# Side-chain replacements in a minibinder for phosphoenolpyruvate protein kinase

The target was phosphoenolpyruvate protein kinase from Pseudomonadota, possibly just one domain of it: MTRSGTWQLHRRSIKIALLVGTLLAAINYGDKILTGSMLATDWIKLILTYFVPYAVATYSAWSTLKTK

The starting design was an 80-residue minibinder: PPFSFEEIVEMAEKETEKYFKERYGDSEEAERKFKAYAEGIKIGLEIERKFLGLSDDRILQNAKVLVKLFEFIDAIEANN

Predicted starting complex, target first:
């Protein structure tokens, strides 16, 4: 019996992060992107925004896979 | 009292618990998924507060989005 590998967990988490992170980025930074008013710190924050759903997805999947 | 960060996290946990109980009942796997999702969301909200420096109002908005989107993801993956 094969459990989901660490690779499959990260692939799922990356897909979720792209989907959810893009929606959050659009909500939080969409006006700045469209008006061209993004600061350097805003770009850093946008990247960090993607880490939010990635962490959620990775932690939730990892926790459900643990049997210990 | 105004919404503090801890209240926002609790609200997200409560909504996540409600979703998983309504969808999967009180099964052991549903509780594991609820706790895993809720803790993951808390970690994400801590990143928003500590590293993104977002106001509590923005964190609340993002928490609602996170909860709903992960409910949607769960529904898709559960082959509903």
């Amino acid at each position: 019996m094969t459990r989901s590998g660490t690779w499959q967990l990260h692939r799922r988490s990356i897909k979720i992060a792209l989907l959810v992170g893009t929606l959050l980025a659009a909500i939080n930074y969409g006006d700045k992107i469209l008006t061209g008013s993004m600061l350097a710190t805003d770009w850093i924050k946008l990247i960090l925004t993607y880490f939010v759903p990635y962490a959620v997805a990775t932690y939730s999947a990892w926790s459900t896979l643990k049997t210990k | 009292p105004p919404f503090s960060f801890e209240e926002i996290v609790e609200m997200a946990e409560k909504e996540t618990e409600k979703y998983f109980k309504e969808r999967y009942g009180d099964s052991e796997e549903a509780e594991r998924k609820f706790k895993a999702y809720a803790e993951g969301i808390k970690i994400g909200l801590e990143i928003e507060r500590k590293f993104l420096g977002l106001s509590d109002d923005r964190i609340l908005q993002n928490a609602k989005v996170l909860v709903k989107l992960f409910e949607f993801i769960d529904a898709i993956e559960a082959n509903n």

The site was largely helical, with a hydrophobic middle that included target Ile16, Val20, Leu24, Val52, Pro53 and Val56. Polar target residues, among them Arg12, Asn28 and Ser60, bordered it, and binder helices 2 and 3 lay against this surface.

All structures and binding effects described here came from computational prediction, not from laboratory measurement. Each variant was made from and compared with the current lead, the best design up to that point.

## 1. Glu39→Asp + Ile47→Val + Glu77→Phe

Binder Glu39 rested against target Tyr59 and Ile47 against target Val52, while Glu77 formed a salt bridge with target Arg12. Together, the replacements were predicted to impair binding severely. No reliable bound arrangement emerged, and the starting design remained the current lead. Losing the charge pair may have mattered, but this variant could not separate the three effects.

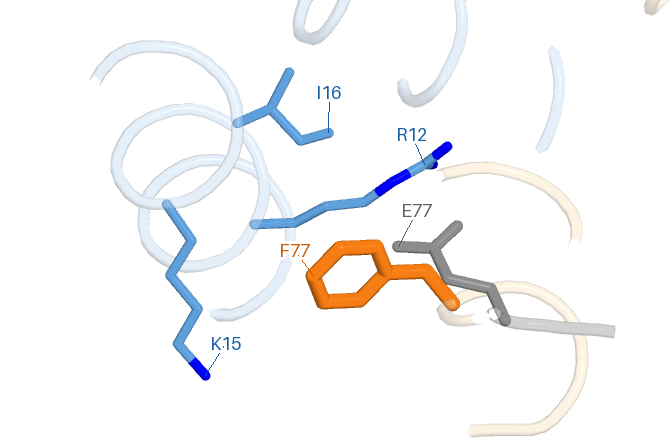
Glu77→Phe is shown with the old side chain gray, the new one orange, and target Arg12, Lys15 and Ile16 blue. In every panel, a dashed line is a polar contact in that particular model; only those that persist from model to model count as bonds in the text.

## 2. Gln61→Glu

Gln61, on binder helix 3, only grazed target Ile27. Predicted affinity was essentially unchanged, so glutamine stayed. Glutamate made no lasting contact, and binder Arg58 lost its hydrogen bond to target Asn28, suggesting that this bond contributed little.

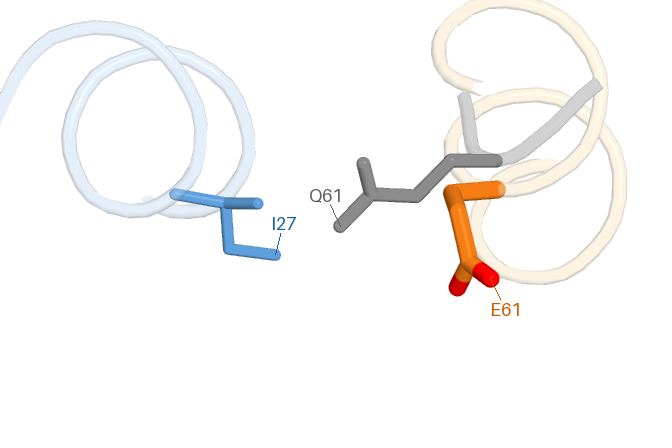
Gln61→Glu is shown beside target Ile27.

## 3. Glu39→Lys

This replacement reversed the charge of the helix 2 residue lying against target Tyr59. The predicted effect was neutral, and it was not kept. Lysine lay against the same tyrosine, so the contact probably depended more on the side chain's methylene groups than on its charge.

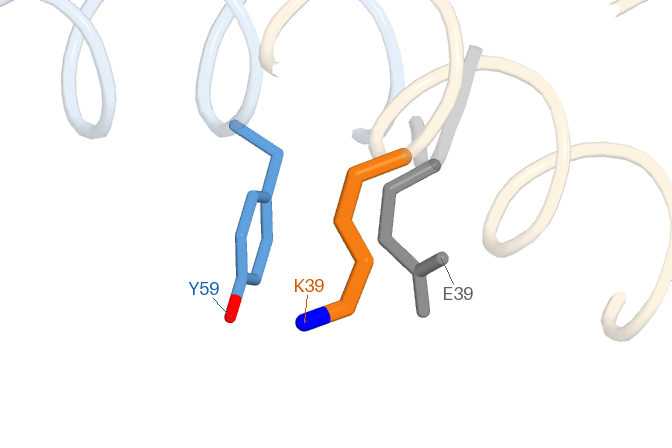
Glu39→Lys appears with target Tyr59.

## 4. Leu54→Tyr

Leu54 sat in the binder loop between helices 2 and 3, without a consistent target contact. Tyrosine was predicted to improve binding, and this variant became the current lead. The new side chain leaned on target Asn28 and hydrogen-bonded to target Tyr29. A long ring with a hydroxyl tip plausibly suited this polar edge by offering both packing and bonding.

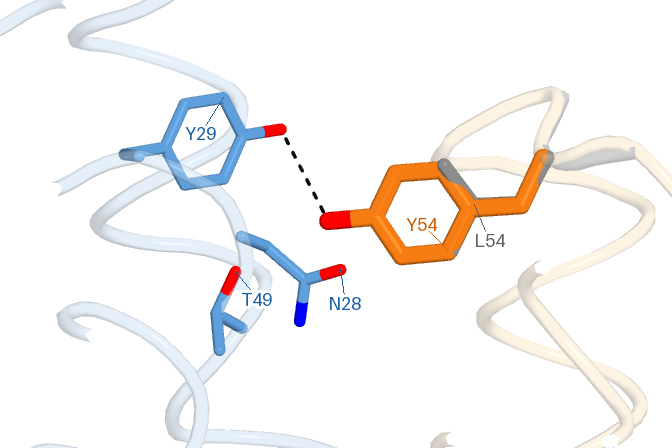
Leu54→Tyr is drawn with target Asn28, Tyr29 and Thr49.

## 5. Gly40→Met

Gly40, on binder helix 2, lightly touched target Val56 and Tyr59. With methionine, the predicted effect was strongly negative, and glycine stayed. The binder could no longer be placed with confidence. Having no side chain probably let glycine bring the helix close to the target, leaving no room for methionine.

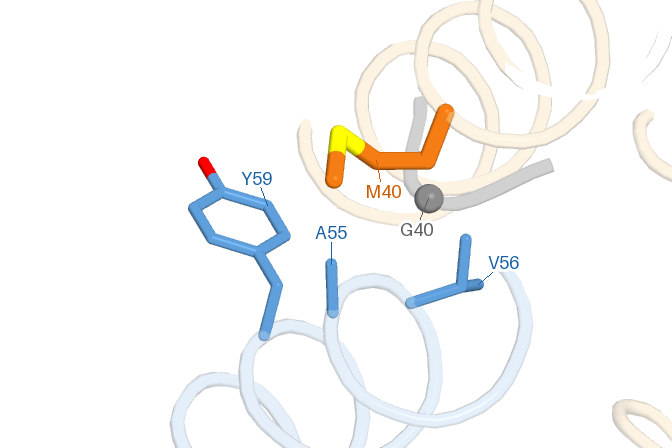
Gly40→Met appears with target Ala55, Val56 and Tyr59.

## 6. Tyr54→Glu

The binder's loop tyrosine contacted target Asn28 and hydrogen-bonded to target Tyr29. Glutamate was expected to hurt and was dropped. It still bonded to Tyr29 but lost the packing against Asn28, while binder Gln61 gained contact with target Ile27. The ring's surface therefore seemed to supply something a hydrogen bond alone did not.

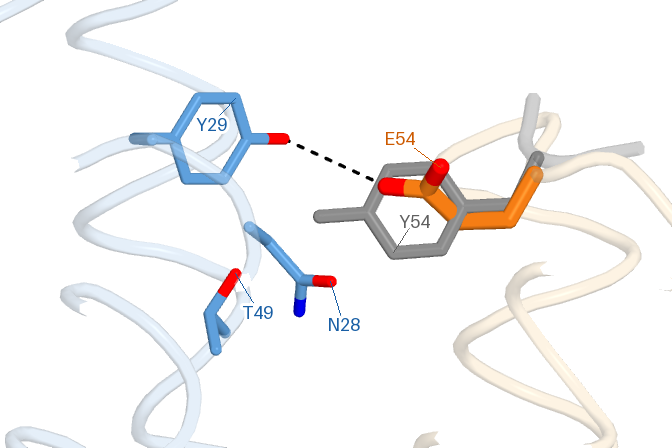
Tyr54→Glu is shown with target Asn28, Tyr29 and Thr49.

## 7. Asn62→Ile

On binder helix 3, Asn62 touched target Leu24 and hydrogen-bonded to target Asn28. Predicted affinity was far lower with isoleucine, so asparagine remained. There was no dependable complex to inspect, but isoleucine's branched hydrocarbon side chain could not have made that bond and may also have fitted poorly.

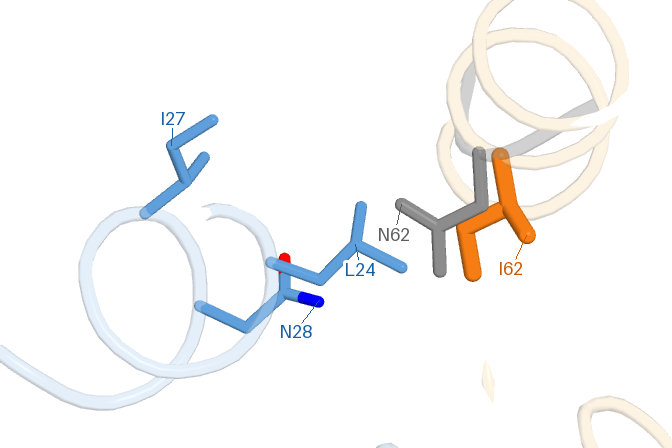
Asn62→Ile is drawn with target Leu24, Ile27 and Asn28.

## 8. Arg58→Glu

Arg58, on binder helix 3, lay against target Asn28 and hydrogen-bonded to its side chain and backbone. Reversing the charge was expected neither to help nor to hurt, and the current lead stood. Glutamate had no stable target contact, while binder Tyr54 gained packing against target Tyr29. Either that compensated, or the arginine's bonds were worth little.

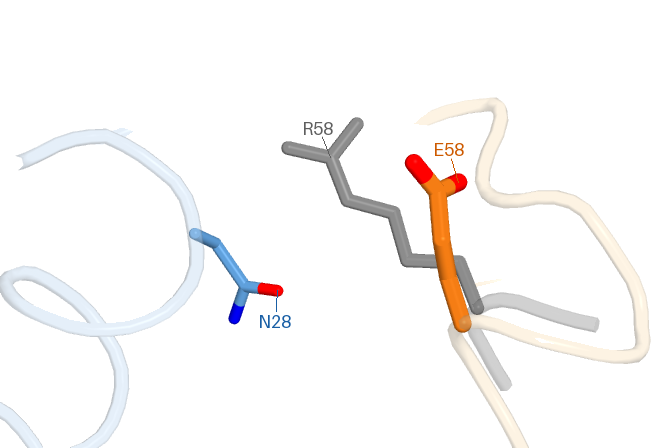
Arg58→Glu appears beside target Asn28.

## 9. Glu48→Leu + Phe51→Val + Glu71→Met

On binder helix 2, Glu48 rested on target Val52 and Phe51 brushed target Leu48; Glu71, on helix 3, had no regular target partner. The predicted effect was positive, and all three replacements entered the current lead.

The new residues kept the same contact pattern. Elsewhere, binder Ala36 gained contact with target Thr64, binder Tyr37 hydrogen-bonded to target Arg12, and binder Asn62 lost contact with target Leu24. Leucine plausibly suited the hydrophobic Val52 better than a carboxylate did, although none of the three was tested alone.

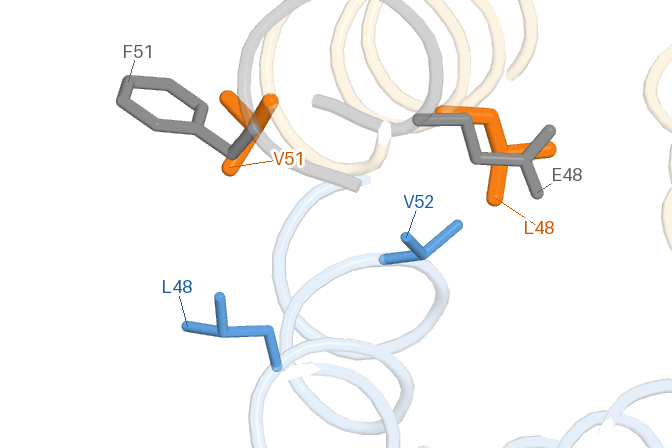
Glu48→Leu + Phe51→Val are shown with target Leu48 and Val52.

## 10. Ala36→Gly + Gly40→Leu + Leu69→His

Binder Ala36 nestled against target Ser60, Ser63 and Thr64, Gly40 skimmed target Val56 and Tyr59, and Leu69 covered target Val20 and Leu23. The combination was expected to hurt badly and was discarded. It gave no trustworthy bound structure. Crowding at position 40 would agree with variant 5, though a more flexible helix or a polar histidine on a hydrophobic patch could also have contributed.

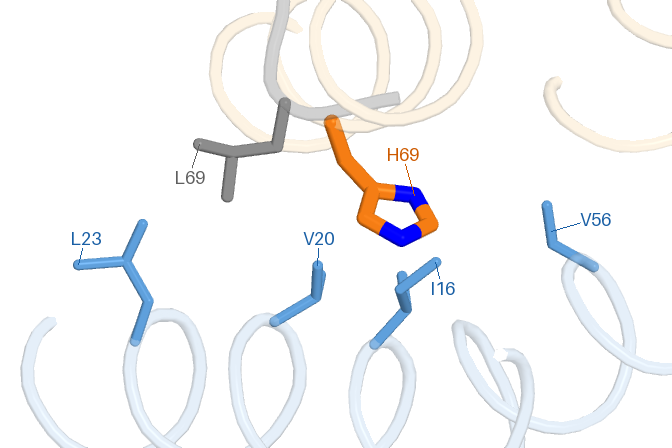
Leu69→His appears with target Ile16, Val20, Leu23 and Val56.

## 11. Lys14→Glu + Lys33→Tyr + Tyr54→Leu

Binder Lys14, on helix 1, had no persistent target contact, Lys33 on helix 2 grazed target Thr64, and Tyr54 engaged target Asn28 and Tyr29. Predicted affinity was much lower, and nothing was kept. Glu14 stayed out of contact and Tyr33 settled against Thr64, which binder Ala36 lost. Leu54 scarcely reached the tyrosine's former partners, making it a likely contributor given variants 4 and 6.

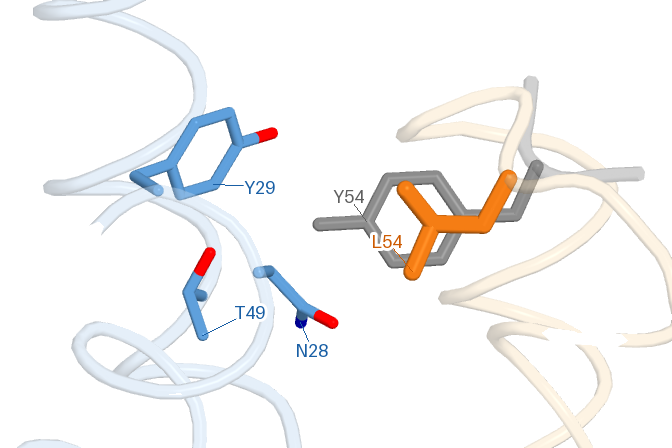
Tyr54→Leu is drawn with target Asn28, Tyr29 and Thr49.

## 12. Leu52→Glu

Leu52, on binder helix 2, lay against target Lys45 and Leu48. Glutamate was predicted to impair binding and was rejected. It kept those contacts and added hydrogen bonds to target Tyr29, Lys45 and Thr49, but binder Ala36 lost its packing against target Ser60 and Thr64. The extra bonds may not have repaid the cost of stripping water from a carboxylate.

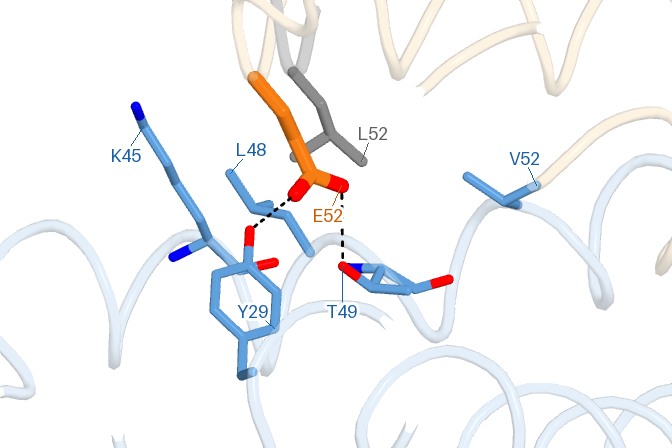
Leu52→Glu appears with target Tyr29, Lys45, Leu48, Thr49 and Val52.

## 13. Tyr37→Trp

Binder Tyr37, on helix 2, hydrogen-bonded to target Arg12 and rested on target Ser60. The larger ring had a negative predicted effect, so tyrosine stayed. Tryptophan contacted target Val56 and Ser60, and binder Ile47 reached target Phe51, but the Arg12 bond disappeared. The hydroxyl apparently mattered more than the added hydrophobic surface.

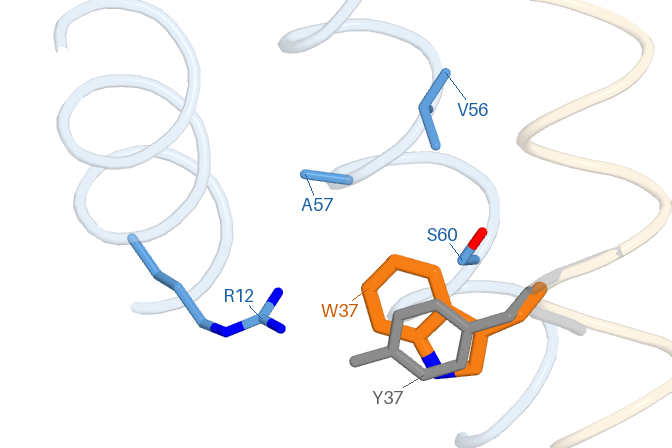
Tyr37→Trp is shown with target Arg12, Val56, Ala57 and Ser60.

## 14. Ile47→Val

Binder Ile47, which met target Val52, was now shortened on its own. Predicted affinity was lower, and isoleucine was retained. Valine still touched Val52, while binder Ala36 lost target Thr64. Removing a carbon perhaps loosened the fit along helix 2.

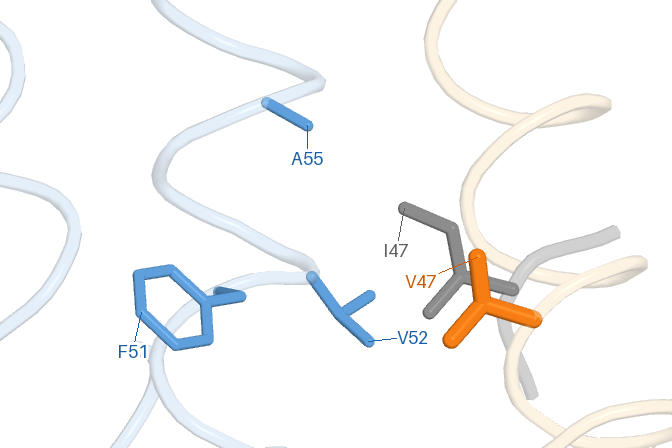
Ile47→Val is drawn with target Phe51, Val52 and Ala55.

## 15. Gly44→Ile

Binder Gly44, one helical turn from Gly40, made glancing contact with target Val52 and Val56. Isoleucine was expected to hurt greatly and was not adopted. It reached target Pro53, and new packing appeared elsewhere, but binder Ala36 lost target Ser63 and Thr64, and binder Tyr37 lost target Ser60. The added bulk probably levered that end of helix 2 away.

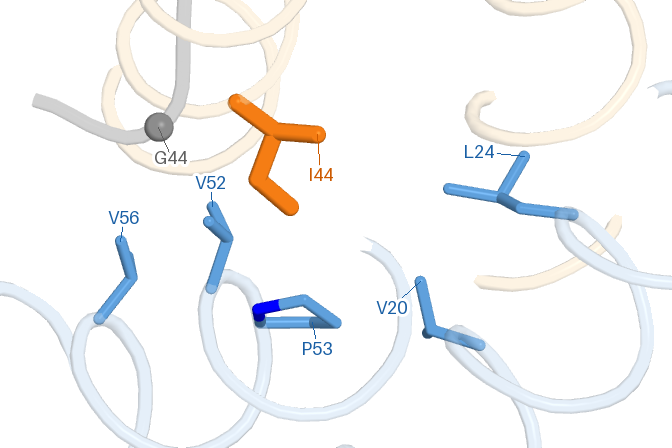
Gly44→Ile appears with target Val20, Leu24, Val52, Pro53 and Val56.

## 16. Arg32→Asn

Arg32, early in binder helix 2, lay against Thr67 in the target's terminal loop. Predicted affinity hardly moved, and arginine stayed. Asparagine made the same contact, suggesting that this peripheral position needed neither length nor charge.

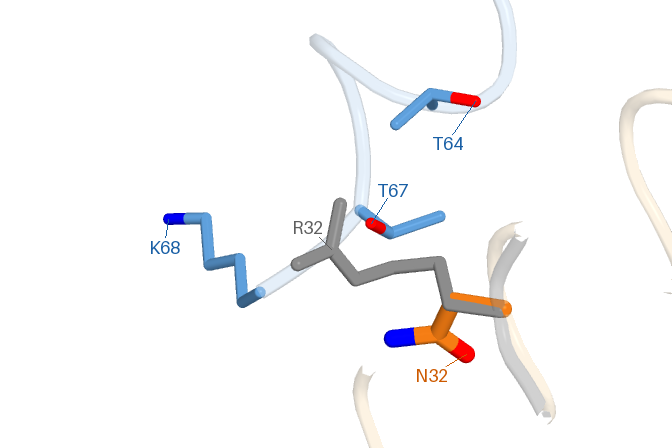
Arg32→Asn is shown with target Thr64, Thr67 and Lys68.

## 17. Asn62→Thr

In the current lead, binder Asn62 hydrogen-bonded to target Asn28. Threonine was predicted to impair binding sharply and was set aside. It touched target Leu24 but missed the Asn28 bond; binder Tyr54 also lost its bond to target Tyr29, and binder Ala36 its contact with target Thr64. Together with variant 7, this suggested a need for the amide's reach and geometry, which neither β-branched residue supplied.

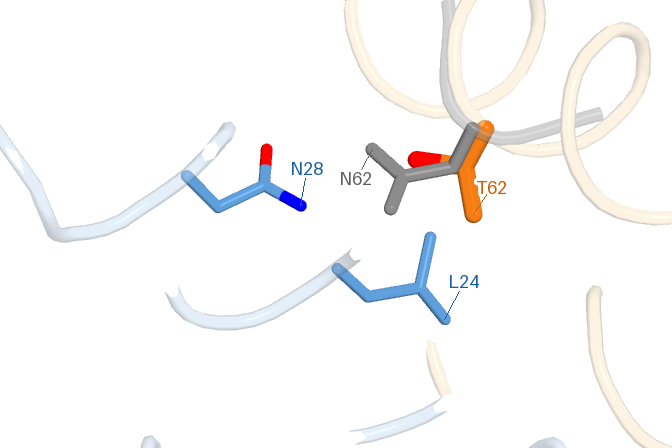
Asn62→Thr is drawn with target Leu24 and Asn28.

## 18. Pro1→Ser

Pro1, at the binder's N-terminus, made no sustained target contact. Predicted affinity was higher with serine, and this variant became the current lead. Serine also stayed off the target, so the contacts did not explain the gain.

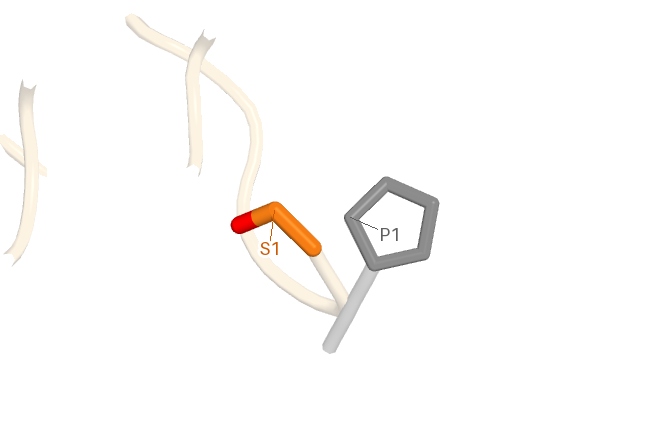
Pro1→Ser is shown with no target residue near enough to draw.

## 19. Phe70→Asn

Phe70, on binder helix 3, sat among target Ile16, Pro53, Val56 and Ala57. The predicted effect of asparagine was strongly negative, and phenylalanine stayed. Asparagine traded those contacts for a hydrogen bond to target Ser60. Binder Ala36 lost its hold on target Ser60 and Thor64, although binder Tyr54 gained contacts. A small polar residue probably left the hydrophobic centre underfilled.

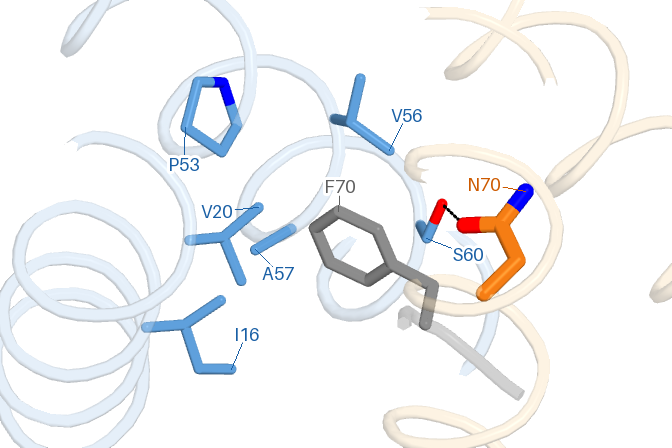
Phe70→Asn appears with target Ile16, Val20, Pro53, Val56, Ala57 and Ser60.

## The final design and what the target wants

Variant 18 was the best design, with far higher predicted affinity than the start and a confidently modelled interface. It carried Pro1→Ser + Glu48→Leu + Phe51→Val + Leu54→Tyr + Glu71→Met.

Its sequence was: SPFSFEEIVEMAEKETEKYFKERYGDSEEAERKFKAYAEGIKIGLEILRKVLGYSDDRILQNAKVLVKLFMFIDAIEANN

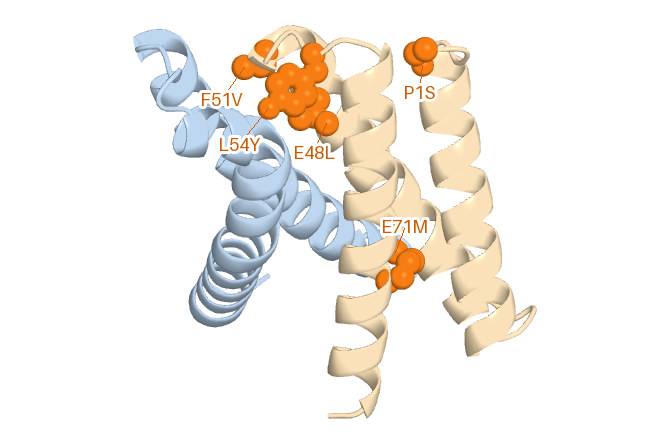
The final complex is shown with the target pale blue, the binder pale orange, and side chains that differ from the start as orange spheres.

The predictions favored a close hydrophobic fit at the centre, with binder Phe70 filling the patch around target Pro53 and binder Ile47 against target Val52. Binder Leu48, Val65, Leu66, Leu69 and Ile73 extended this surface, though none was tested alone. Glycine was preferred at binder positions 40 and 44, probably because it allowed close approach.

At the rim, they favored specific polar groups on the binder: Tyr37 for target Arg12, Asn62 for target Asn28, and Tyr54 for target Asn28 and Tyr29. The salt bridge from binder Glu77 remained in the final model, but its value was never isolated. Binder positions 32, 39, 58 and 61 tolerated the charge changes tried.

The predictions argued against bulk at either glycine, a shorter residue at 47, β-branching at 62, and trading the packing of binder Leu52 or Phe70 for polar groups, even when new hydrogen bonds formed.